# Design review: a nanobody against the host attachment protein from Atribacteria bacterium

Target, host attachment protein: MEKLFGLWVDHEKAIIVSLIDGSHKVTNVESDIEGRFRLKGGSRSNTPWGIQSATSESKRDFRYIKHLNIYFQHIIDLLKDAKQIYIFGPGEAKFELKKKIEKNNILLDKISDIETTDKLTEPQIVAKVKKYFEEE

Starting nanobody: QVQLQESGGGLVQPGGSLRLSCTASESLSGFDIYGWYRQISGKERELVARIIEFLDITDYSDSVKGRFTITRDNTKNTVYLQMNSLKRGDTAVYYCNAVGFGIIPDEEIWGQGTQVTVSS

Modelled complex:
Amino acid sequence: MEKLFGLWVDHEKAIIVSLIDGSHKVTNVESDIEGRFRLKGGSRSNTPWGIQSATSESKRDFRYIKHLNIYFQHIIDLLKDAKQIYIFGPGEAKFELKKKIEKNNILLDKISDIETTDKLTEPQIVAKVKKYFEEE
Amino acid sequence: QVQLQESGGGLVQPGGSLRLSCTASESLSGFDIYGWYRQISGKERELVARIIEFLDITDYSDSVKGRFTITRDNTKNTVYLQMNSLKRGDTAVYYCNAVGFGIIPDEEIWGQGTQVTVSS
């Protein structure tokens, strides 16, 4: 059965809303990345860590990339039945996830929109997803 | 099993150019990182360039920045290394590499290597 999915995503977590037959289901996926990234706190720079830390040449960067890949793959596994996918969130994670989804033959061309938003509460995310697909 | 085959190596004068190709026997859709490494005689294999596709990142070693360019052609399952302004110090065996991060286990594959010799 094919489903309509909307999700809010950043590097810490994803909140996935599936819609079917007038009801909805919310699934949360949490990343191990923020725990590792933040728990190194005393030795880490005070600068925001985005793409810059992922550009390092060292083999230690592979652990960050591996954890990020595992996190995105869990999201993708939950989207297997998608008819349409609406992605939103505050930073680069949504664009990175989009690129990972586009390598998946089953989900190719299922992303209908991608939008930058601030952090939202779970009820706000649910409402945003319902509104998006009502207008379709 | 996916296999990688390098080509395009050879003899070139200092200041010259070569383009290396790495062709996969099957689709690379299960892989996340594509790269070129080299082994200079008597030294450990070192990174030359890599693409981390879903992060939109391309890395180069300091010794090749501005001279080498890595690209990927998804339609041909091929990774390229354009090498310009070659120096004698670039003489090495060049290896193509692909790395996939699965849930169980990680997959890493290597080509057989192609010799690049920069000599007058």
């Amino acid at each position: 059965m094919e489903k309509l999915f909307g999700l809010w995503v950043d590097h810490e977590k994803a909140i996935i809303v599936s819609l079917i037959d007038g009801s909805h289901k919310v699934t949360n996926v949490e990343s191990d990345i923020e725990g590792r990234f933040r728990l190194k706190g005393g030795s880490r720079s005070n600068t925001p860590w985005g793409i810059q830390s992922a550009t390092s040449e060292s083999k230690r960067d592979f652990r960050y990339i591996k954890h990020l890949n595992i996190y995105f793959q869990h999201i993708i596994d939950l989207l297997k039945d998608a008819k349409q996918i609406y992605i939103f969130g505050p930073g680069e994670a949504k664009f990175e996830l989009k690129k990972k989804i586009e390598k998946n033959n089953i989900l190719l061309d299922k992303i209908s929109d991608i939008e930058t938003t601030d952090k939202l509460t779970e009820p706000q995310i649910v409402a945003k997803v319902k509104k998006y697909f009502e207008e379709e | 099993q996916v296999q990688l085959q390098e080509s395009g190596g050879g003899l070139v004068q200092p200041g010259g150019s070569l383009r290396l190709s790495c062709t996969a026997s099957e689709s690379l859709s299960g892989f996340d990182i594509y790269g070129w490494y080299r082994q200079i005689s008597g030294k450990e294999r070192e990174l030359v360039a890599r693409i981390i596709e879903f992060l939109d990142i391309t890395d180069y070693s300091d010794s090749v920045k501005g001279r080498f360019t890595i690209t990927r052609d998804n339609t041909k399952n091929t990774v390229y290394l354009q090498m310009n302004s070659l120096k004698r110090g670039d003489t090495a065996v060049y290896y193509c590499n692909a790395v996939g991060f699965g849930i169980i286990p990680d997959e890493e594959i290597w080509g057989q290597g192609t010799q690049v010799t920069v000599s007058s």

Every structure and every verdict on binding below was computed, not measured at the bench. Residues are numbered sequentially along each chain as shown, not by an antibody scheme.

## 1. Mutant D32Y + I57T

Two swaps go into the starting design, the first lead. D32 sits in CDR1 and forms a salt bridge with the target's K100. I57, in CDR2, has no steady contact with the target.

According to the structural model, D32Y with I57T decreases binding to the target. The prediction doesn't settle on a trustworthy placement for this mutant, so its new contacts can't be read. Tyrosine has no negative charge to offer K100, which may be part of the problem, but the swaps were made together and can't be separated. The starting design remains the current lead.

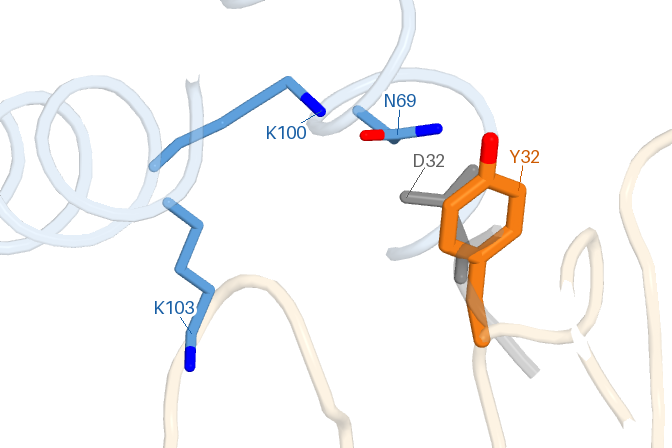
D32Y in close-up, with the old side chain in gray, the new one in orange and the target's N69, K100 and K103 in blue. Dashes in these pictures mark polar contacts in a single prediction; the text goes by what most predictions agree on, which may be fewer bonds.

## 2. Mutant E53D + F54Q

Both swaps fall in CDR2. E53 forms a salt bridge with the target's K103. Its neighbor F54 is buried among the target's I65, L68, N69, F72 and K100.

Per the model, E53D with F54Q probably lowers affinity for the target. Again the pose is too uncertain to interpret. Aspartate keeps the negative charge of glutamate, whereas glutamine replaces a large hydrophobic ring with a polar chain. That makes F54Q the likelier culprit, though this mutant alone can't prove it. The lead doesn't change.

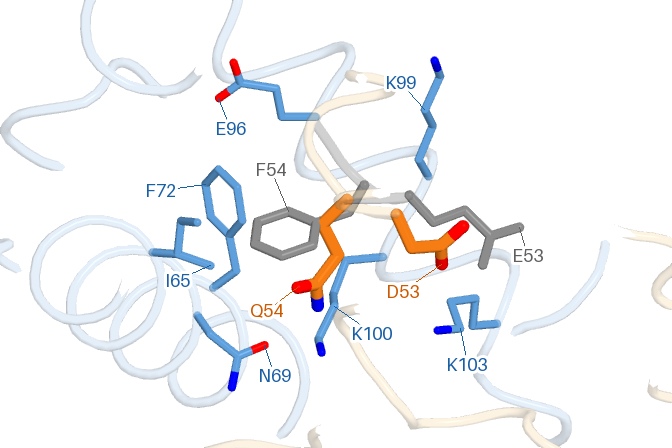
E53D and F54Q laid onto the earlier design's pose, near the target's I65, N69, F72, E96, K99, K100 and K103.

## 3. Mutant L55Y

L55, also in CDR2, packs against the target's L68 and E96. The swap puts a bulkier aromatic side chain with a polar hydroxyl in its place.

In terms of binding the target, L55Y presumably makes the binder far inferior to the current lead, a large predicted loss. No reliable pose comes out, so what Y55 touches is unknown. The extra bulk may simply not suit a spot that leucine fills. L55 stays.

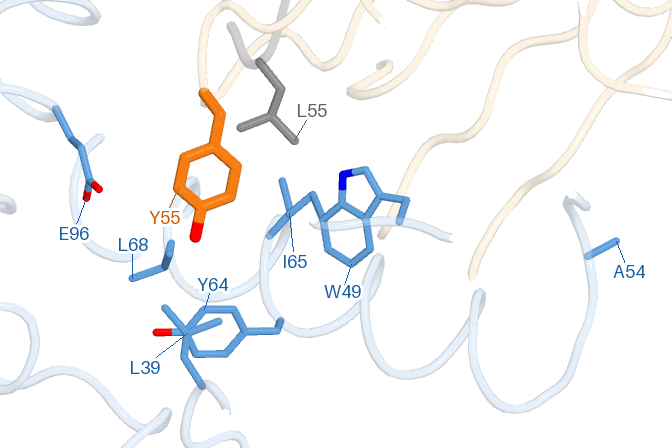
L55Y in close-up, with the target's L39, W49, A54, Y64, I65, L68 and E96.

## 4. Mutant L55G

The same position is tried with the opposite change. Glycine removes the side chain that L55 rests on the target's L68 and E96.

According to the structural model, L55G decreases binding to the target. The placement is once more uncertain. Glycine has no side chain with which to replace leucine's hydrophobic contact, and this is the probable reason for the loss. The starting design is still the current lead.

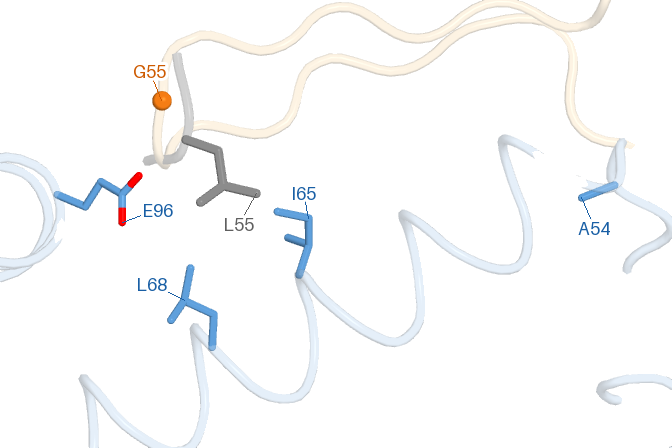
L55G in close-up, with the target's A54, I65, L68 and E96.

## 5. Mutant I57R

Position 57 returns, this time on its own. I57 in CDR2 makes no steady contact in the current lead, and the swap trades a hydrophobic side chain for a long, positively charged one.

Per the model, I57R probably boosts affinity for the target. The pose shifts, and R57 forms a salt bridge with the target's D61. The likely gain is this pairing of opposite charges at a position that had been idle. One blemish comes with it: the binder's D59 now lies close to D61, and like charges repel. I57R is carried forward, and this mutant becomes the current lead.

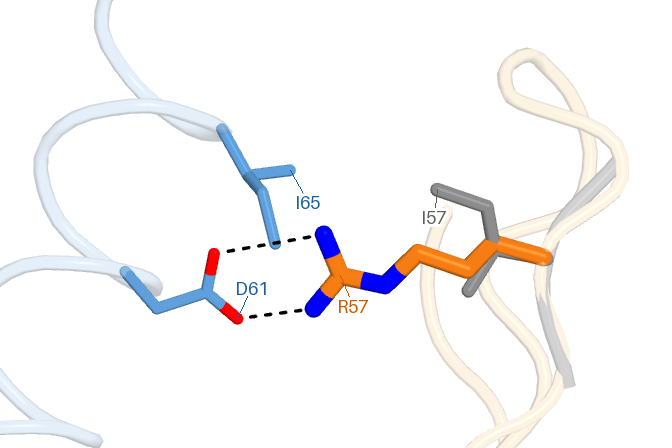
I57R in the new pose, with the old binder laid onto it and the target's D61 and I65 shown.

## 6. Mutant F54Y + D59R

Both swaps are in CDR2. F54 packs on the target's I65, L68, N69, F72 and K100, while D59 is the acidic residue sitting near the target's D61.

In terms of binding the target, F54Y with D59R presumably makes the binder inferior to the current lead, as predicted. Yet the new contacts look respectable. Y54 still packs on L68, N69 and F72, adds K99 and a hydrogen bond to N69, but gives up I65 and K100. R59 forms salt bridges with the target's E57 and D61, and the binder's E108 now packs on the target's P48. The contacts don't explain the loss, and neither swap can be blamed alone. Neither is kept.

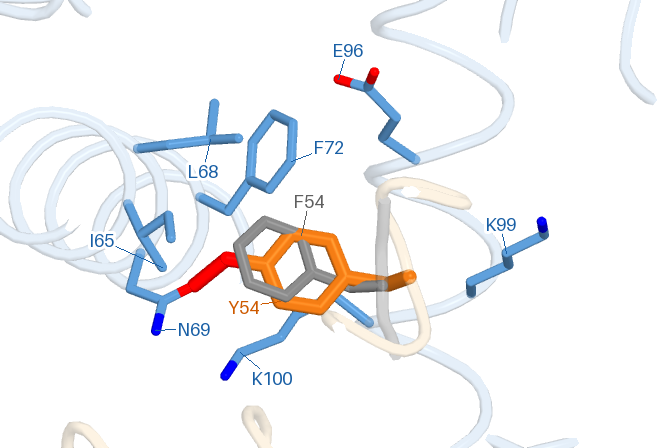
F54Y in close-up, with the target's I65, L68, N69, F72, E96, K99 and K100.

## 7. Mutant L55I + R57Q

In the current lead, L55 packs on the target's E96 and R57 holds its salt bridge with D61. The swaps reshape the first side chain and take the charge off the second.

According to the structural model, L55I with R57Q decreases binding to the target. I55 packs on both I65 and E96, so that contact survives. Q57 has no steady contact, and the binder's R50 also loses its own salt bridge with D61. Uncharged glutamine can't form a salt bridge, which fits the loss, but the share owed to L55I is unknown. The I57R mutant remains the lead.

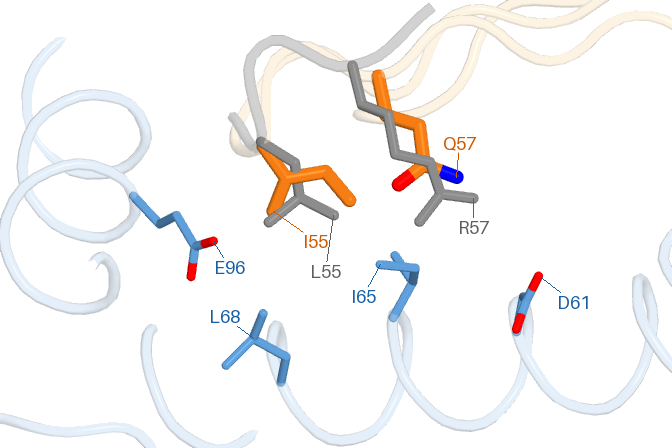
L55I and R57Q in close-up, with the target's D61, I65, L68 and E96.

## 8. Mutant D32T + R57H

D32 in CDR1 now makes a hydrogen bond to the target's N69 as well as its salt bridge with K100. R57 in CDR2 pairs with D61. Both side chains are replaced by shorter ones.

Per the model, D32T with R57H probably lowers affinity for the target by a wide margin. The pose shifts, and neither T32 nor H57 finds a steady contact. The backbone hydrogen bond from F31 to K103 goes too, and the binder's R72 ends up near K103, positive against positive. Losing two charged contacts at once plausibly accounts for much of the drop, without saying which matters more. The lead stands.

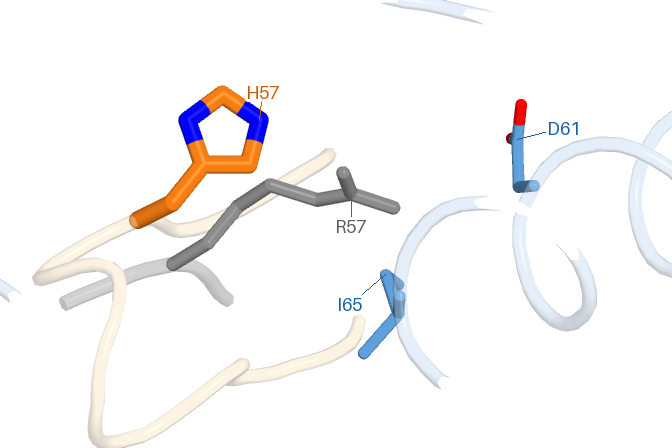
R57H in close-up, with the target's D61 and I65.

## 9. Mutant R57K

This swap tests position 57 alone. R57 forms the salt bridge with the target's D61, and lysine keeps the positive charge on a different side chain.

In terms of binding the target, R57K presumably makes the binder inferior to the current lead, again a prediction. K57 makes no steady contact, even though the binder's D32 gains a salt bridge with K103. Positive charge by itself is apparently not enough here: lysine, unlike arginine, isn't seen to engage D61. R57 is retained.

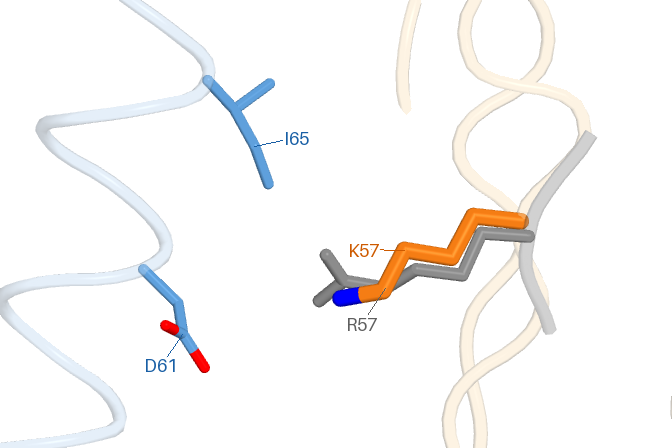
R57K in close-up, with the target's D61 and I65.

## 10. Mutant F54Q

F54Q is now made without a partner. In the current lead, F54 packs on the target's I65, L68, N69, F72 and K100.

According to the structural model, F54Q decreases binding to the target. The pose shifts, leaving Q54 against only I65 and E96. The binder's Y37 gains packing on W49 and a hydrogen bond to the backbone of G50, and D32 packs on I65. Against that, F31's backbone bond to K103, R50's salt bridge with D61 and I52's packing on I65 all vanish. A polar side chain is probably a poor stand-in for phenylalanine in this largely hydrophobic setting. F54 stays in the lead.

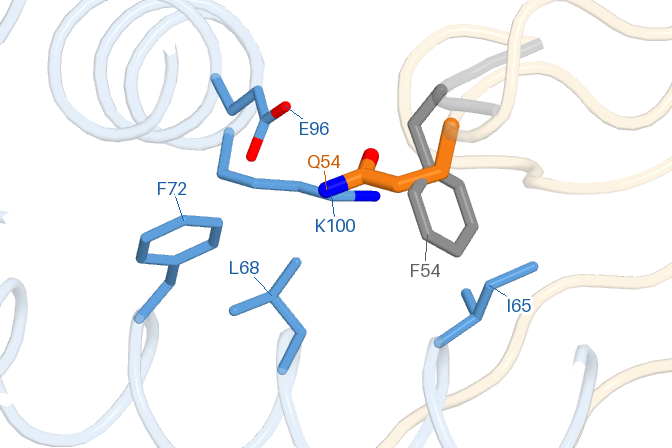
F54Q in the new pose, with the old binder laid onto it and the target's I65, L68, F72, E96 and K100 shown.

## 11. Mutant F31Y

F31 is in CDR1 and reaches the target through its backbone, which hydrogen-bonds to K103. The swap adds a hydroxyl to the ring.

Per the model, F31Y probably lowers affinity for the target. Y31 keeps the same backbone hydrogen bond to K103, and no other contact is seen to change. The contacts therefore offer no explanation. The current lead keeps F31.

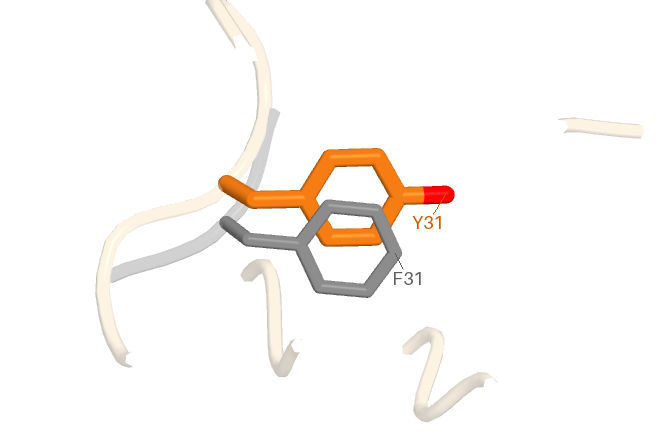
F31Y in close-up, where no target residue is close enough to be drawn.

## 12. Mutant F101L

F101 is in CDR3 and packs on the target's F62, I65, K66 and N69. Leucine is also hydrophobic, but smaller and not aromatic.

In terms of binding the target, F101L presumably makes the binder superior to the current lead, by the model's prediction. L101 packs on W49 and N69, giving up F62, I65 and K66. Elsewhere, Y37 gains packing on G50, and E108 makes a hydrogen bond to the backbone of G50. The smaller side chain may let the binder sit better against the W49–G50 stretch. F101L joins I57R in the new lead.

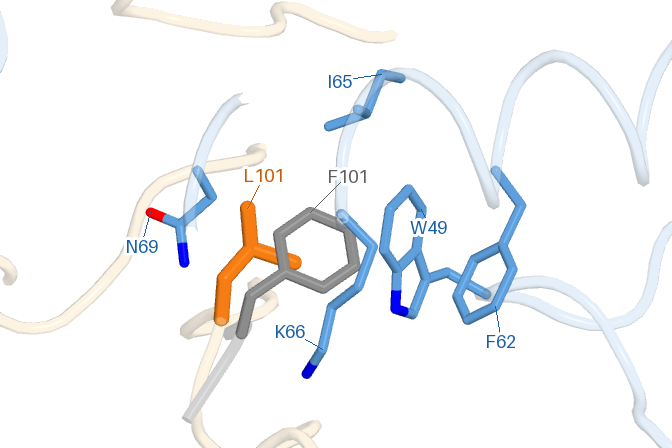
F101L in close-up, with the target's W49, F62, I65, K66 and N69.

## 13. Mutant D106S

D106, in CDR3, forms a salt bridge with the target's K66 and both packs on and hydrogen-bonds to W49. Serine is smaller and uncharged.

According to the structural model, D106S leaves binding to the target essentially unaffected. S106 makes only slight contact with F62 and K66. Y37's packing on G50 and E108's hydrogen bond there are lost, while L101 picks up packing on F62. On this evidence, the charge at 106 seems to contribute little overall, despite its visible contacts. With no predicted gain, the swap isn't adopted.

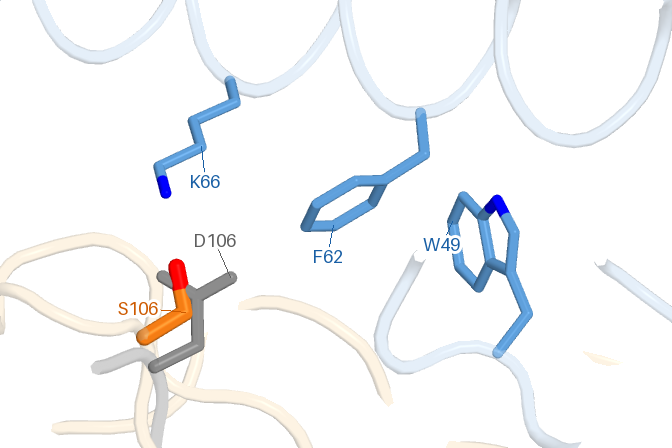
D106S in close-up, with the target's W49, F62 and K66.

## 14. Mutant L55N

Position 55 in CDR2 comes up again. L55 packs on the target's E96, and asparagine would put a polar side chain there.

Per the model, L55N probably lowers affinity for the target severely. N55 has no steady contact. F54 moves onto E96 but no longer packs on N69 or K100, and Y34 loses its hydrogen bond to K103. Asparagine's polarity likely suits this position badly, and the neighbors suffer as well. L55 is kept.

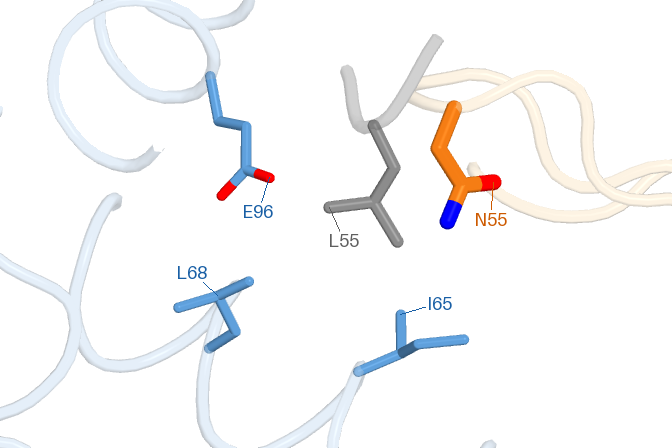
L55N in close-up, with the target's I65, L68 and E96.

## 15. Mutant Y34R + V99E

Y34 in CDR1 hydrogen-bonds to the target's K103, and V99 in CDR3 packs on W49. Both swaps introduce a charge.

In terms of binding the target, Y34R with V99E presumably makes the binder far inferior to the current lead, a steep predicted drop. No dependable pose is available. R34 would bring positive charge toward the already positive K103, and E99 would set a charge where a hydrophobic side chain met W49. Either could hurt, and the pair can't be untangled. The lead is unchanged.

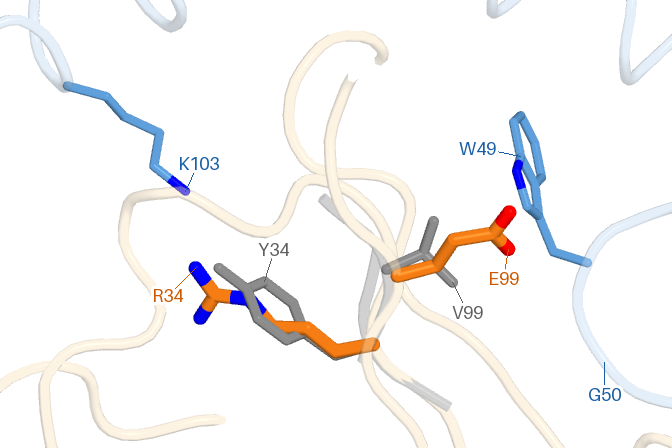
Y34R and V99E laid onto the earlier design's pose, with the target's W49, G50 and K103.

## 16. Mutant E53D + P105G

E53 in CDR2 forms a salt bridge with the target's K103. P105 in CDR3 has no steady contact. The swaps shorten the first side chain and replace the second with flexible glycine.

According to the structural model, E53D with P105G increases binding to the target. D53 keeps the salt bridge with K103, and G105 still touches nothing steadily. F54 loses its packing on N69, and D56 its packing on K99. The contacts don't explain the gain, and credit can't be divided between the swaps. Both are carried forward.

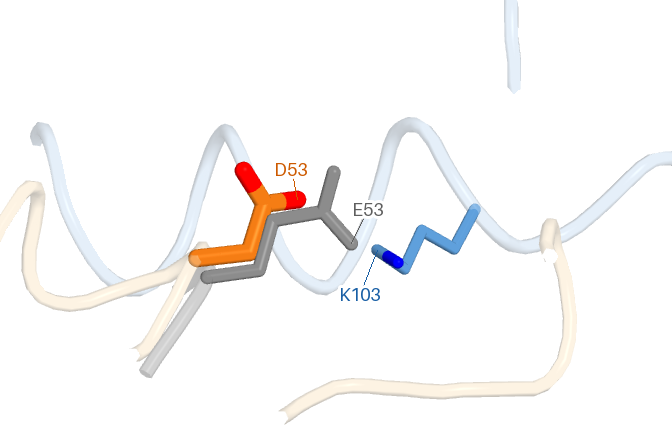
E53D in close-up, with the target's K103.

## The final design

The last mutant is the overall best, predicted to be far better than the starting design. It carries I57R, F101L, E53D and P105G, and its modelled interface is confident.

Final nanobody: QVQLQESGGGLVQPGGSLRLSCTASESLSGFDIYGWYRQISGKERELVARIIDFLDRTDYSDSVKGRFTITRDNTKNTVYLQMNSLKRGDTAVYYCNAVGLGIIGDEEIWGQGTQVTVSS

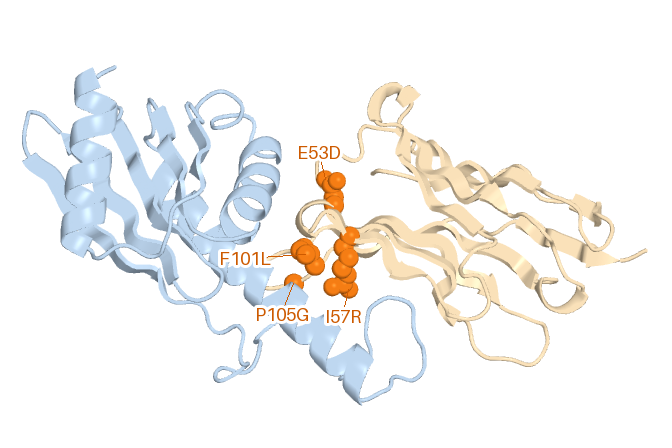
The whole final complex, with the target in pale blue, the binder in pale orange and the side chains that differ from the start as orange spheres.

## What this target wants from a binder

The predictions favor a hydrophobic center ringed by matched charges. At 54, keep phenylalanine against the target's L68, F72 and K100: glutamine is worse even alone, and tyrosine lost only alongside D59R. At 55, keep leucine. Tyrosine, glycine and asparagine each fall short on their own, while isoleucine was tried only with R57Q.

At 57, arginine is favored for its salt bridge with D61. Lysine is a poor substitute, so matching the charge isn't sufficient. At 53, an acidic residue suits K103, and either length can make the bridge. Aspartate at 32 pairs with K100, and both mutants lacking it did worse, though always with a second swap.

In CDR3, leucine at 101 is preferred over phenylalanine, near W49 and N69. Position 106 tolerates serine, leaving it open to change. Keep Y34 and V99 for now, since their replacements were tested only together, and keep F31, though the reason is unclear.

Avoid polar side chains at 54 and 55, and be wary of adding positive charge near the target's lysines. Don't judge a swap by its contacts alone: some mutants with plausible new contacts were still predicted to bind less well.